The starting design is a 64-residue minibinder with three helices, set against a DUF7222 domain-containing protein from Bacteroidota.

Target sequence: MSTTRNISEKKLKKQLQKVLAENPNTVKACVIQEAFDYHNITDFFEDLLQNGCSSGMISSLIYYRDTEKFFDFHYEEIMDLKTEFEESTGEVMHIPHQLKNHLAWFSFEQVAYDLADFLGLEI

Starting design: PPRAPGMTPEEDALWRGSIAVLREQIRAGRTQEEAYDALMRYLARSFASGRRYLREHGREDLIQ

Predicted starting complex, target first:
């Protein structure tokens, strides 16, 4: 078993500050800012691995990124589902916000796992 | 600002599974709410964040 619990919070913060400075307005920036807002960086990544991310952790990500990613990549499929539902039921189908939310979740988690690995955290 | 990179194979698989769940429910004549609940069950099986979302919104009933 590899142990990384001895990596200092000061060193982790310095590494993440560099990544943040190099990657403004990105998923990485959102994850790093959430890590800085937690009581410490190691515990942030431990909580994420055990419990997933909270709605609060991804709020800024949804606002900046995943609306565009969601609509650009899958727009035609979403509209086909909407049309199929509305033709069969006569009711309006709302574009599922849960669909946008879970893609934001997934992206946040994947970036967070990659950052934990980059930092040498094995949790 | 630059757009996010294209989807990873894992994101693509998650998306295709999610769309398949919704499409199956619609074709079975389910309500919009029933279809979204099925989507949430799918995500909770695959995903800690899906389970956390359901707990935060009082829908632990959808977590298997």
């Amino acid at each position: 078993m590899s142990t990384t619990r001895n990596i200092s919070e000061k060193k982790l913060k310095k590494q993440l500050q560099k990544v943040l400075a190099e990657n403004p307005n990105t998923v990485k920036a959102c994850v790093i800012q959430e890590a800085f807002d937690y009581h410490n960086i190691t515990d942030f990544f431990e909580d994420l691995l055990q419990n997933g991310c909270s709605s609060g952790m991804i709020s800024s990500l949804i606002y900046y990124r995943d609306t565009e990613k969601f609509f650009d990549f899958h727009y035609e499929e979403i509209m086909d589902l909407k049309t199929e539902f509305e033709e069969s039921t006569g009711e309006v189908m709302h574009i599922p916000h849960q669909l946008k939310n879970h893609l934001a979740w997934f992206s946040f988690e994947q970036v967070a796992y990659d950052l934990a690995d980059f930092l040498g955290l094995e949790i | 600002p630059p757009r996010a990179p294209g989807m990873t194979p894992e994101e693509d698989a998650l998306w295709r599974g999610s769309i398949a769940v919704l499409r199956e429910q619609i074709r079975a004549g389910r309500t919009q709410e029933e279809a979204y609940d099925a989507l949430m069950r799918y995500l909770a099986r695959s995903f800690a964040s899906g389970r956390r979302y359901l707990r935060e919104h009082g829908r632990e009933d959808l977590i298997q």

The binder's helix 1 lies across two target helices, one carrying H74, I78 and L81, the other L99, H102 and F106. Helix 2 reaches the target loop around M93 and H94, while helix 3 meets a more polar patch formed by the target's D47, N51 to S55 and E109. All structures and effects on binding described here are computed predictions, presumably reasonable but never measured. Each variant is built on the best design so far, called the reference, and compared with it.

## Q32D

The binder's Q32, in helix 2, rests on the target's F85 and M93 and hydrogen-bonds to the backbone of V92 and H94. With aspartate here, the variant scores below the reference. No reliable pose emerges, but a shorter, charged side chain is probably less able to span the same stretch of target loop.

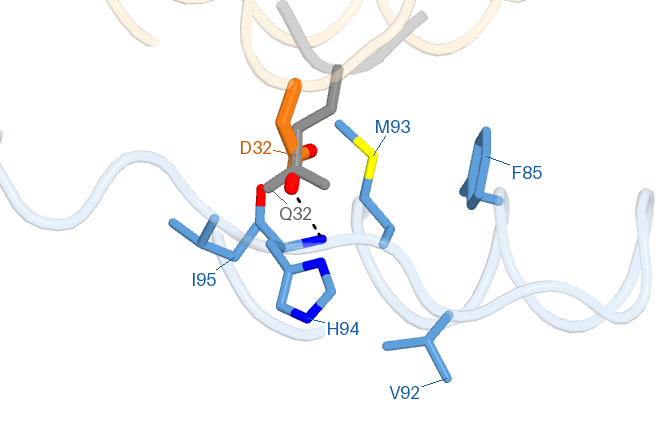
Q32D beside the target's F85, V92, M93 and H94, with the old side chain in gray, the new one in orange and target residues in blue. Only one of the repeated predictions is pictured each time, with dashes for its possible hydrogen bonds; some don't hold up in repeat predictions, and the text doesn't count them.

## R3E

This replacement reverses the charge of R3, which lies in the binder's N-terminal loop and has no lasting contact with the target. The variant underperforms in silico. Its placement on the target is uncertain, and the contacts offer no explanation.

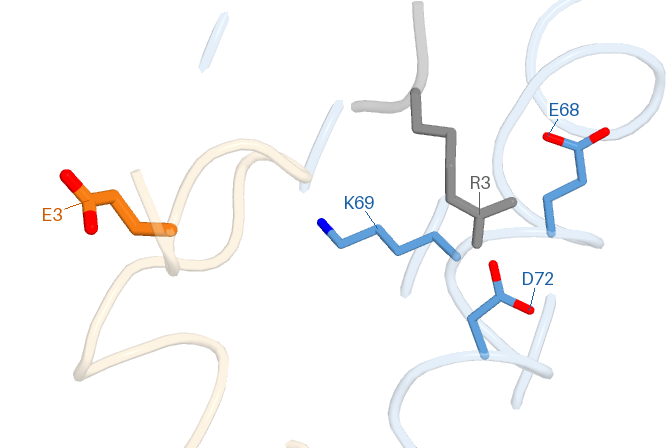
R3E laid onto the reference pose, with the target's E68, K69 and D72.

## L22M

In the binder's helix 1, L22 sits against the target's L81. Methionine in its place makes the modelled interaction weaker. The complex cannot be predicted with confidence; perhaps a flexible, unbranched chain fills this hydrophobic spot less snugly than leucine.

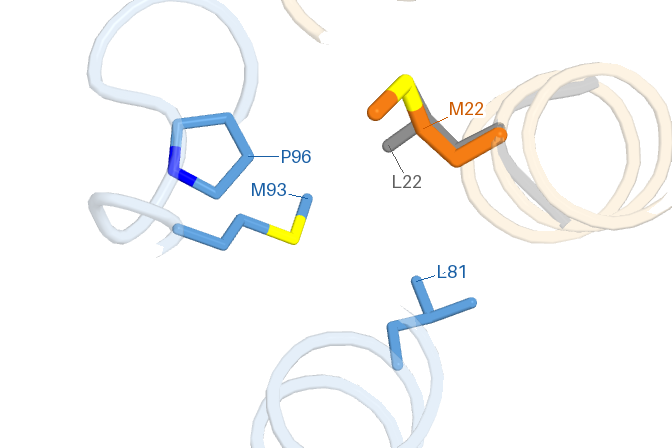
L22M superimposed on the reference pose, near the target's L81, M93 and P96.

## L22Y

The same binder leucine, facing the target's L81, now becomes tyrosine. This variant scores below the reference too, and has no dependable pose. Since neither a flexible chain nor a large ring matches leucine, the site may be selective for shape as well as hydrophobicity.

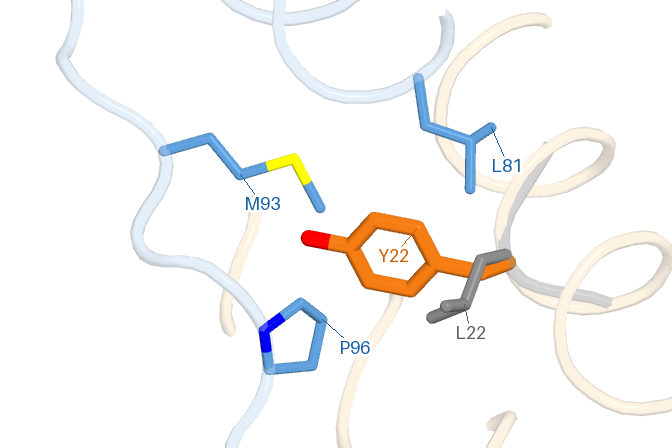
L22Y overlaid on the reference pose, with the target's L81, M93 and P96.

## R52E

The binder's R52, in helix 3, forms a salt bridge with the target's D47, lies along N51, C53 and S54, and hydrogen-bonds to the backbone of G52. Replacing it with glutamate weakens the modelled interaction. The new side chain only grazes the target's N51, and farther off the binder's E10 loses touch with the target's F106. Arginine's reach and positive charge probably both matter, and glutamate would repel D47.

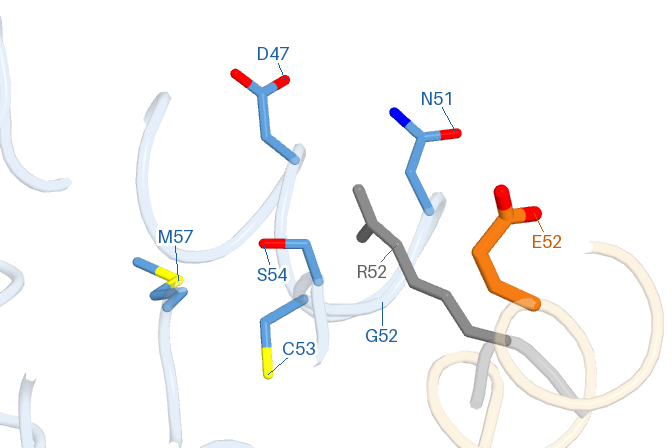
R52E with the target's D47, N51, G52, C53 and S54.

## W15I

W15, in the binder's helix 1, hydrogen-bonds to the target's H74 and E77 and nestles against H74, I78, L99 and L103. The isoleucine variant scores about level with the reference and is not carried forward. I15 touches only the target's H74 and L103, but the binder's R16 now meets H74, and its I19 meets H74 and I78. These neighbours may make up for the missing ring.

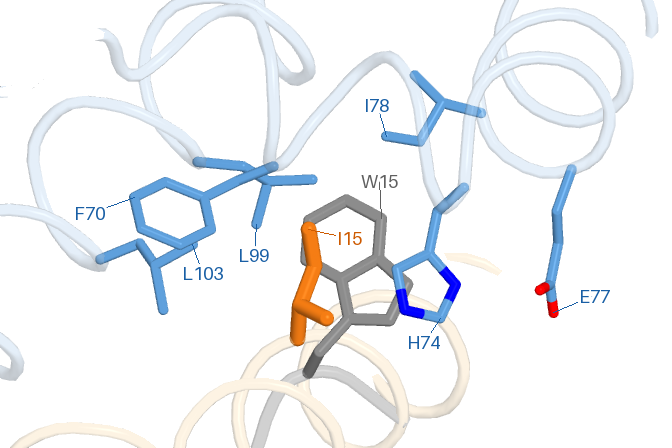
W15I among the target's H74, E77, I78, L99 and L103.

## S49V

Near the start of helix 3, the binder's S49 touches the target's W105 and hydrogen-bonds to E109 and the backbone of C53. With valine, the design underperforms in silico. Its position on the target is unresolved, though a branched side chain with no hydroxyl would plausibly disrupt this small polar network.

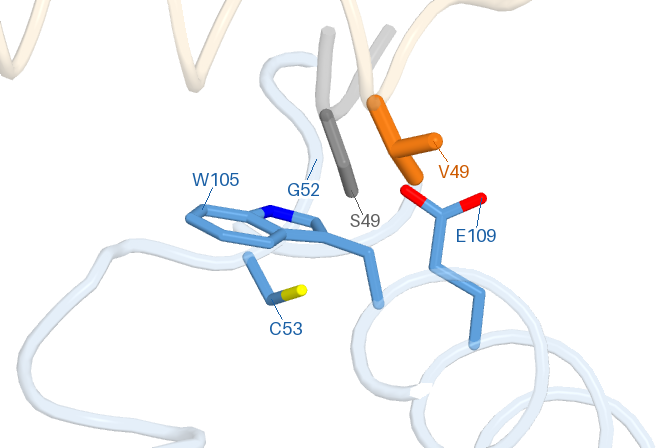
S49V placed on the reference pose, with the target's C53, W105 and E109.

## E10A

The binder's E10, early in helix 1, leans on the target's F106. Alanine here makes the modelled interaction much stronger, and this variant becomes the reference. A10 still touches F106. Elsewhere, the binder's W15 gains contact with the target's H102, its L39 reaches L99, and its Y53 hydrogen-bonds to Q98. A methyl group likely suits the aromatic ring better than a long, charged side chain and lets the binder settle more closely. Alanine also favors helix formation.

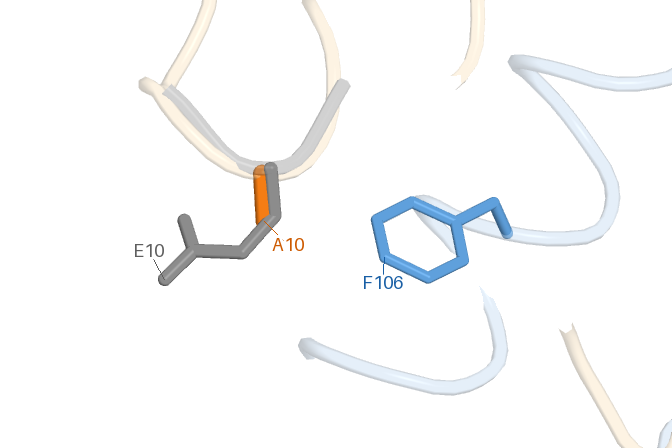
E10A next to the target's F106.

## Q32D with A10 in place

Aspartate again replaces the binder's Q32, which contacts the target's F85 and M93 and the backbone of V92 and H94. The variant scores far below the new reference. D32 keeps F85 and the H94 hydrogen bond and adds I95, but gives up M93 and V92. The binder's W15 and S18 also lose their contacts with the target's H102, although its M40 gains one. Both aspartate variants suggest that this loop needs glutamine's length and its amide, which can donate as well as accept hydrogen bonds.

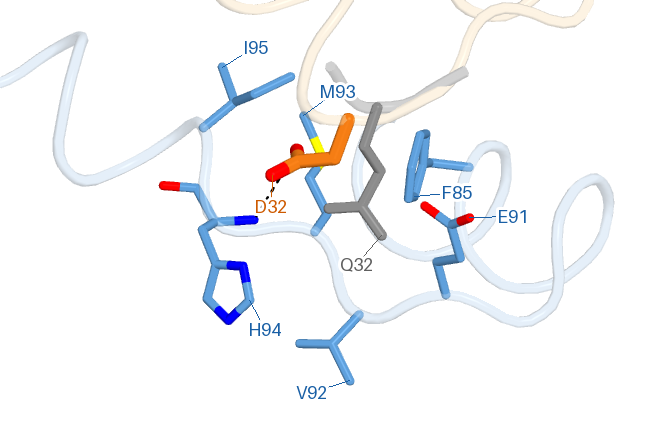
Q32D with the target's F85 and the loop from E91 to I95.

## R52V

Valine takes the place of the binder's R52, which pairs with the target's D47 and runs along N51 to S54. The modelled interaction gets much weaker. V52 touches the target's G52, C53 and W105, with neither the salt bridge nor the backbone hydrogen bond. Valine is neutral, so repulsion is not needed for a loss here; what both replacements lack is arginine's long, positively charged side chain.

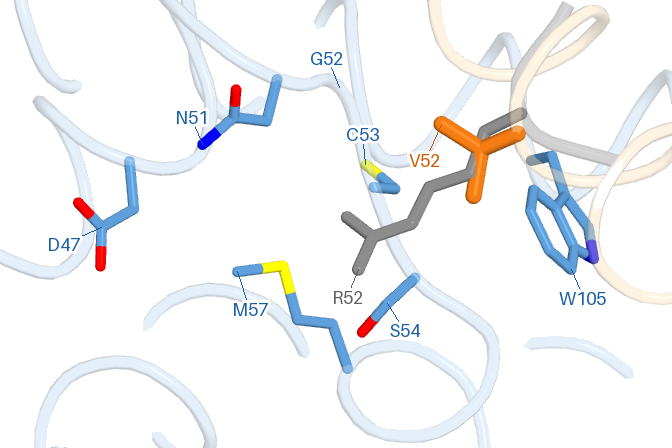
R52V with the target's D47, N51 to S54 and W105.

## A10T

The binder's A10, in contact with the target's F106, becomes threonine. This variant underperforms in silico by a wide margin. T10 still touches F106, so the contacts do not account for the drop. Threonine and glutamate are both larger and more polar than alanine, which suggests a preference for a small, nonpolar residue.

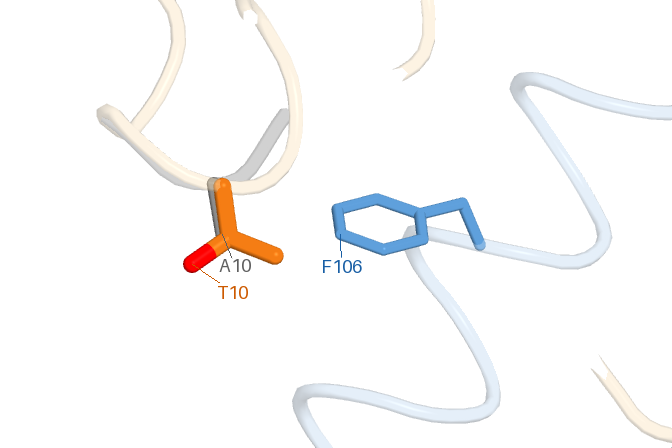
A10T beside the target's F106.

## A48F

A48, at the start of the binder's helix 3, only brushes the target's N51, G52, E109 and Y113. Putting phenylalanine there gives a variant that scores far below the reference. The ring lies against the target's Q50, N51 and G52, and its backbone hydrogen-bonds to E109, but the binder's Y53 loses its bond to the target's Q98. A bulky ring on this polar surface may nudge helix 3 out of its best position.

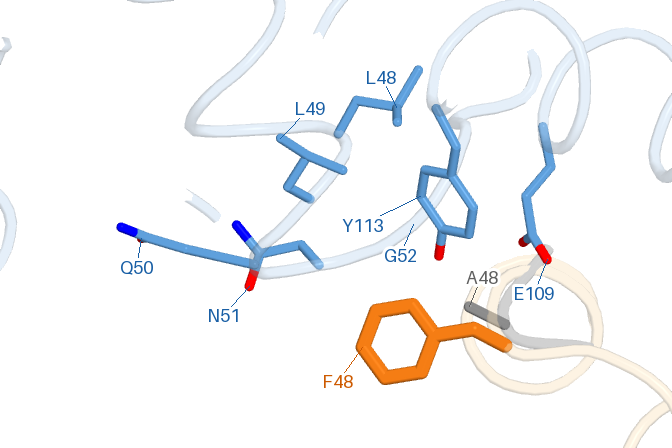
A48F near the target's Q50, N51, G52, E109 and Y113.

## E56R

Further along helix 3, the binder's E56 touches the target's S54 and hydrogen-bonds to both the side chain and the backbone of S55. With arginine, the modelled interaction becomes far weaker. R56 forms a salt bridge with the target's E109 and the pose shifts: the binder's A10 and E11 come off the target's F106, and E11 loses its bond to S107. The new charge pair seems to come at the expense of seating helix 1.

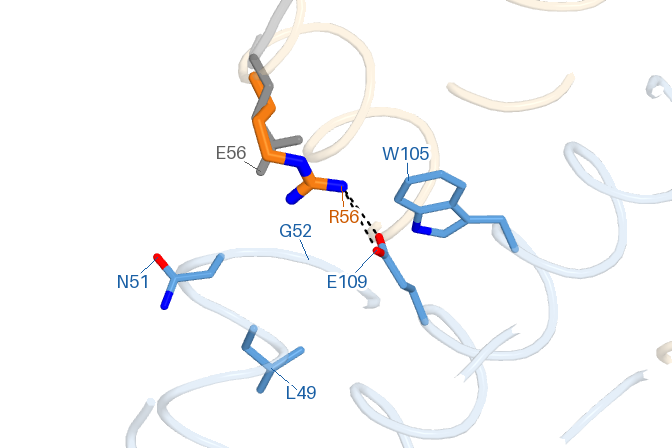
E56R with the earlier binder laid onto the new pose, near the target's N51, W105 and E109.

## E11D

The binder's E11, in helix 1, lies against the target's F106 and hydrogen-bonds to S107. Shortening it to aspartate makes the design underperform heavily in silico. The prediction yields no trustworthy arrangement of the two chains. As the charge is unchanged, the likely cause is lost reach, perhaps together with aspartate's poorer fit in a helix.

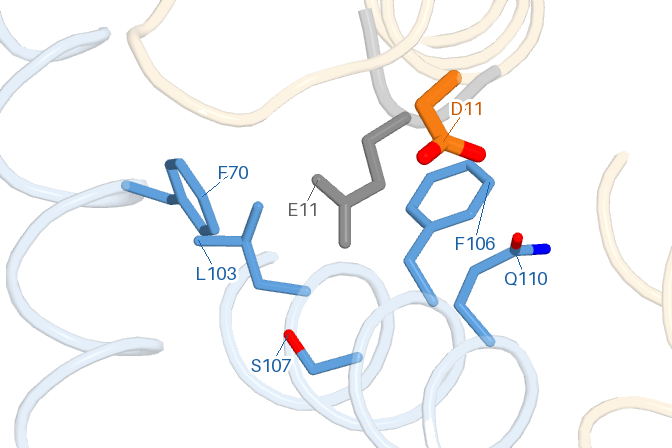
E11D with the target's L103, F106 and S107.

## M7Q

In the loop before helix 1, the binder's M7 rests on the target's F70. The glutamine variant outperforms the reference in silico and replaces it, so A10 and Q7 both go forward. Q7 hydrogen-bonds to the target's H74, and the binder's W15 regains its own bond to that histidine. The binder's L14 and Y36 add contacts with the target's L103 and M93 respectively, while its I19 leaves E77. An amide is a good partner for histidine and may steady the approach to helix 1.

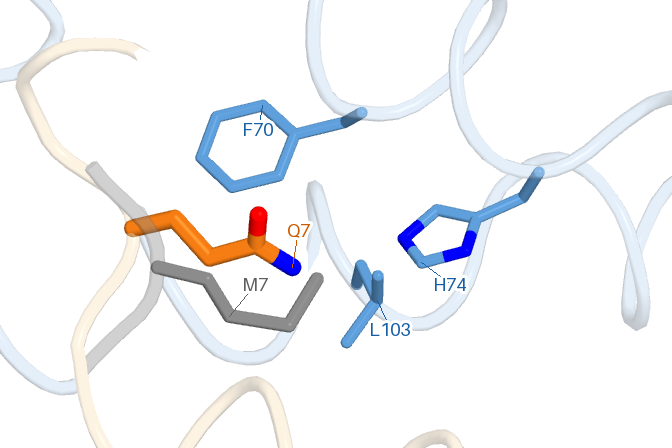
M7Q with the target's F70, H74 and L103.

## F47Y

This replacement adds a hydroxyl to the binder's F47, which lies in the loop before helix 3 against the target's W105, F106 and E109. The variant scores well below the reference, a large drop. Y47 keeps those contacts and hydrogen-bonds to the side chain and backbone of the target's H102. However, the binder's L14 and W15 lose contact with H102, and W15 loses its bond to the target's H74. The hydroxyl may gain its partner by displacing more useful packing from helix 1.

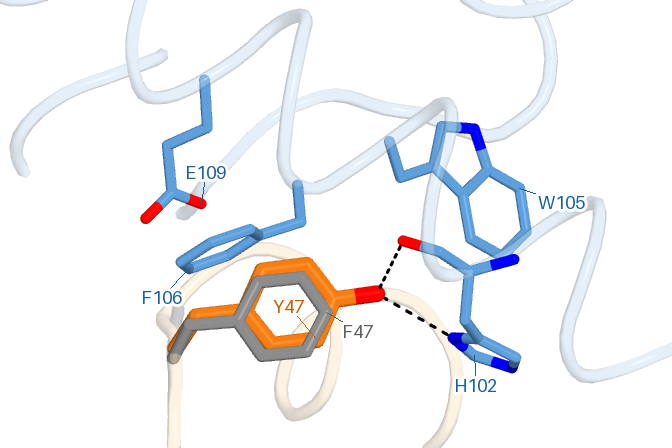
F47Y among the target's H102, W105, F106 and E109.

## P5Q

The binder's P5, in the N-terminal loop, makes only glancing contact with the target's K69. Glutamine here weakens the modelled interaction. Q5 just skims the target's F73; the binder's Y36 loses the target's M93, and its R52 gains packing with G52. These small changes explain little, though proline may help by stiffening the loop.

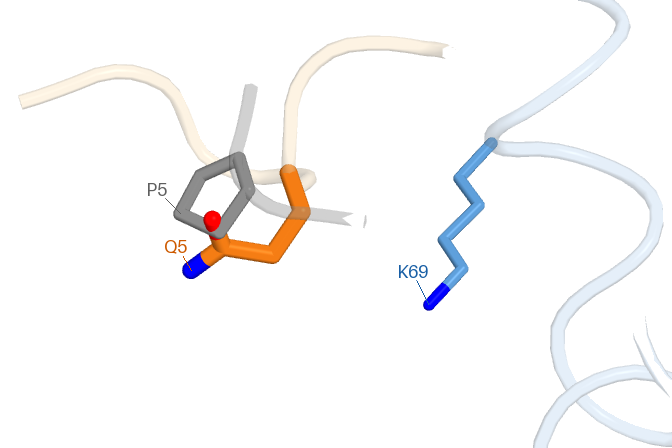
P5Q near the target's K69.

## Y36S

Y36, in the binder's helix 2, covers the target's M93 and P96 and hydrogen-bonds to the backbone of H94. Reduced to serine, it gives a variant that greatly underperforms in silico. S36 bonds to the target's Q98 instead, and the binder's L22 and Q32 pick up contacts around I95. Meanwhile, the binder's A10 loses the target's F106, and its L14 and W15 lose H102. Tyrosine's ring and far-reaching hydroxyl probably brace the binder against the loop in a way that also positions helix 1.

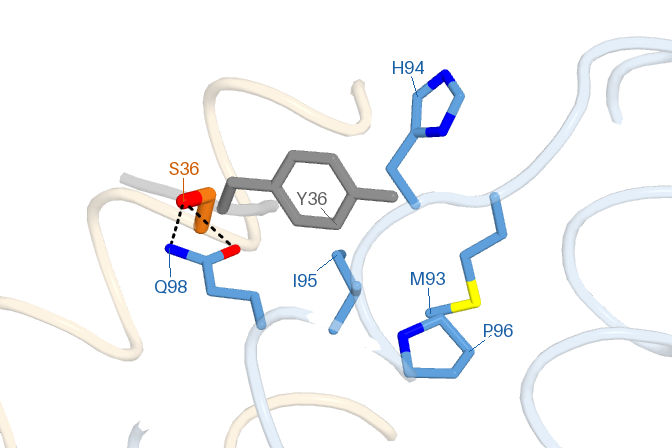
Y36S with the target's M93, H94, I95, P96 and Q98.

## W15V

Valine replaces the binder's W15, which in this reference hydrogen-bonds to the target's H74 and E77 and packs against H74, I78, L99, H102 and L103. The modelled interaction gets much weaker. V15 retains only H74 and L103. The binder's I19 gains the target's E77 and I78, but its L14 and S18 lose H102 and its L22 loses L99. Isoleucine had similar direct contacts with no clear penalty, so the missing hydrogen bonds are unlikely to be the whole reason. Valine may be too small, or tryptophan may matter more once A10 and Q7 are present; these variants cannot separate the two explanations.

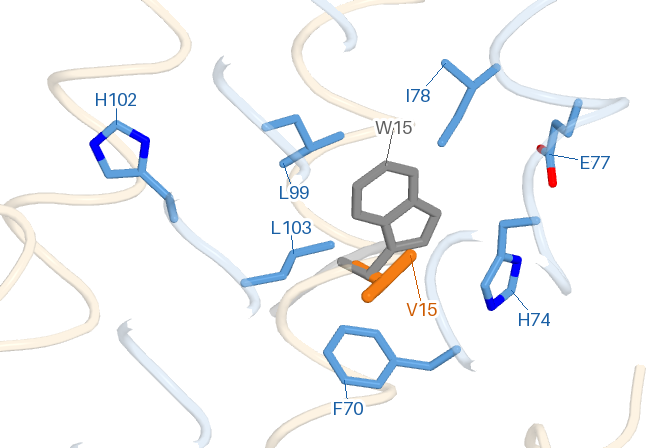
W15V among the target's H74, E77, I78, L99, H102 and L103.

## The final design and what the target favors

The best design overall is M7Q/E10A. It scores far above the starting design, and its interface is predicted with confidence.

Final design: PPRAPGQTPAEDALWRGSIAVLREQIRAGRTQEEAYDALMRYLARSFASGRRYLREHGREDLIQ

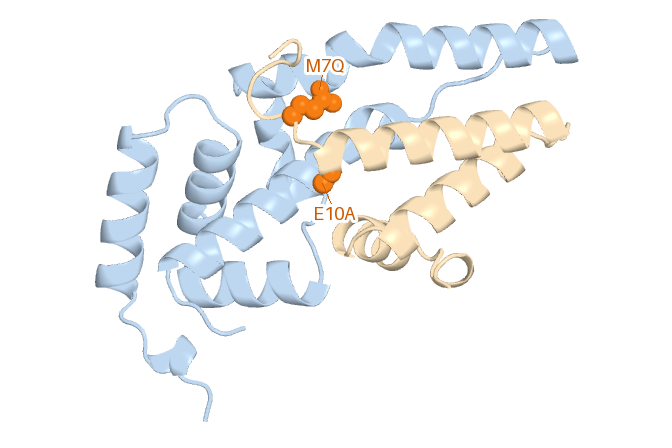
The whole final complex, with the target in pale blue, the binder in pale orange and the M7Q/E10A side chains as orange spheres.

The predictions favor a binder whose helix 1 sits closely on the target's H74, L81, H102 and F106. On the binder, that means a small alanine at 10, a full-length glutamate at 11 to reach the target's S107, a large hydrophobic residue at 15 and leucine at 22. Tryptophan is the safest choice at 15, although isoleucine matches it in the starting design. In the preceding loop, glutamine at 7 supplies a partner for the target's H74, and R3 and P5 are preferred over the replacements tried despite making little contact.

At the target's loop from V92 to P96, the predictions favor the binder's Q32 and Y36, long side chains that combine packing with hydrogen bonds to the backbone. At the other end, they favor the binder's F47 against the target's W105 and F106, small A48 and S49 near E109, positive R52 opposite D47, and E56, which bonds to S55 in the starting design.

The changes to avoid are shortening the side chains that bridge to polar partners, adding bulk at binder positions 10, 48 or 49, and reversing the charges on helix 3. A new hydrogen bond or salt bridge is not enough on its own: several variants gain one yet have much weaker predicted binding, probably because they loosen helix 1 from the target's H102 or F106.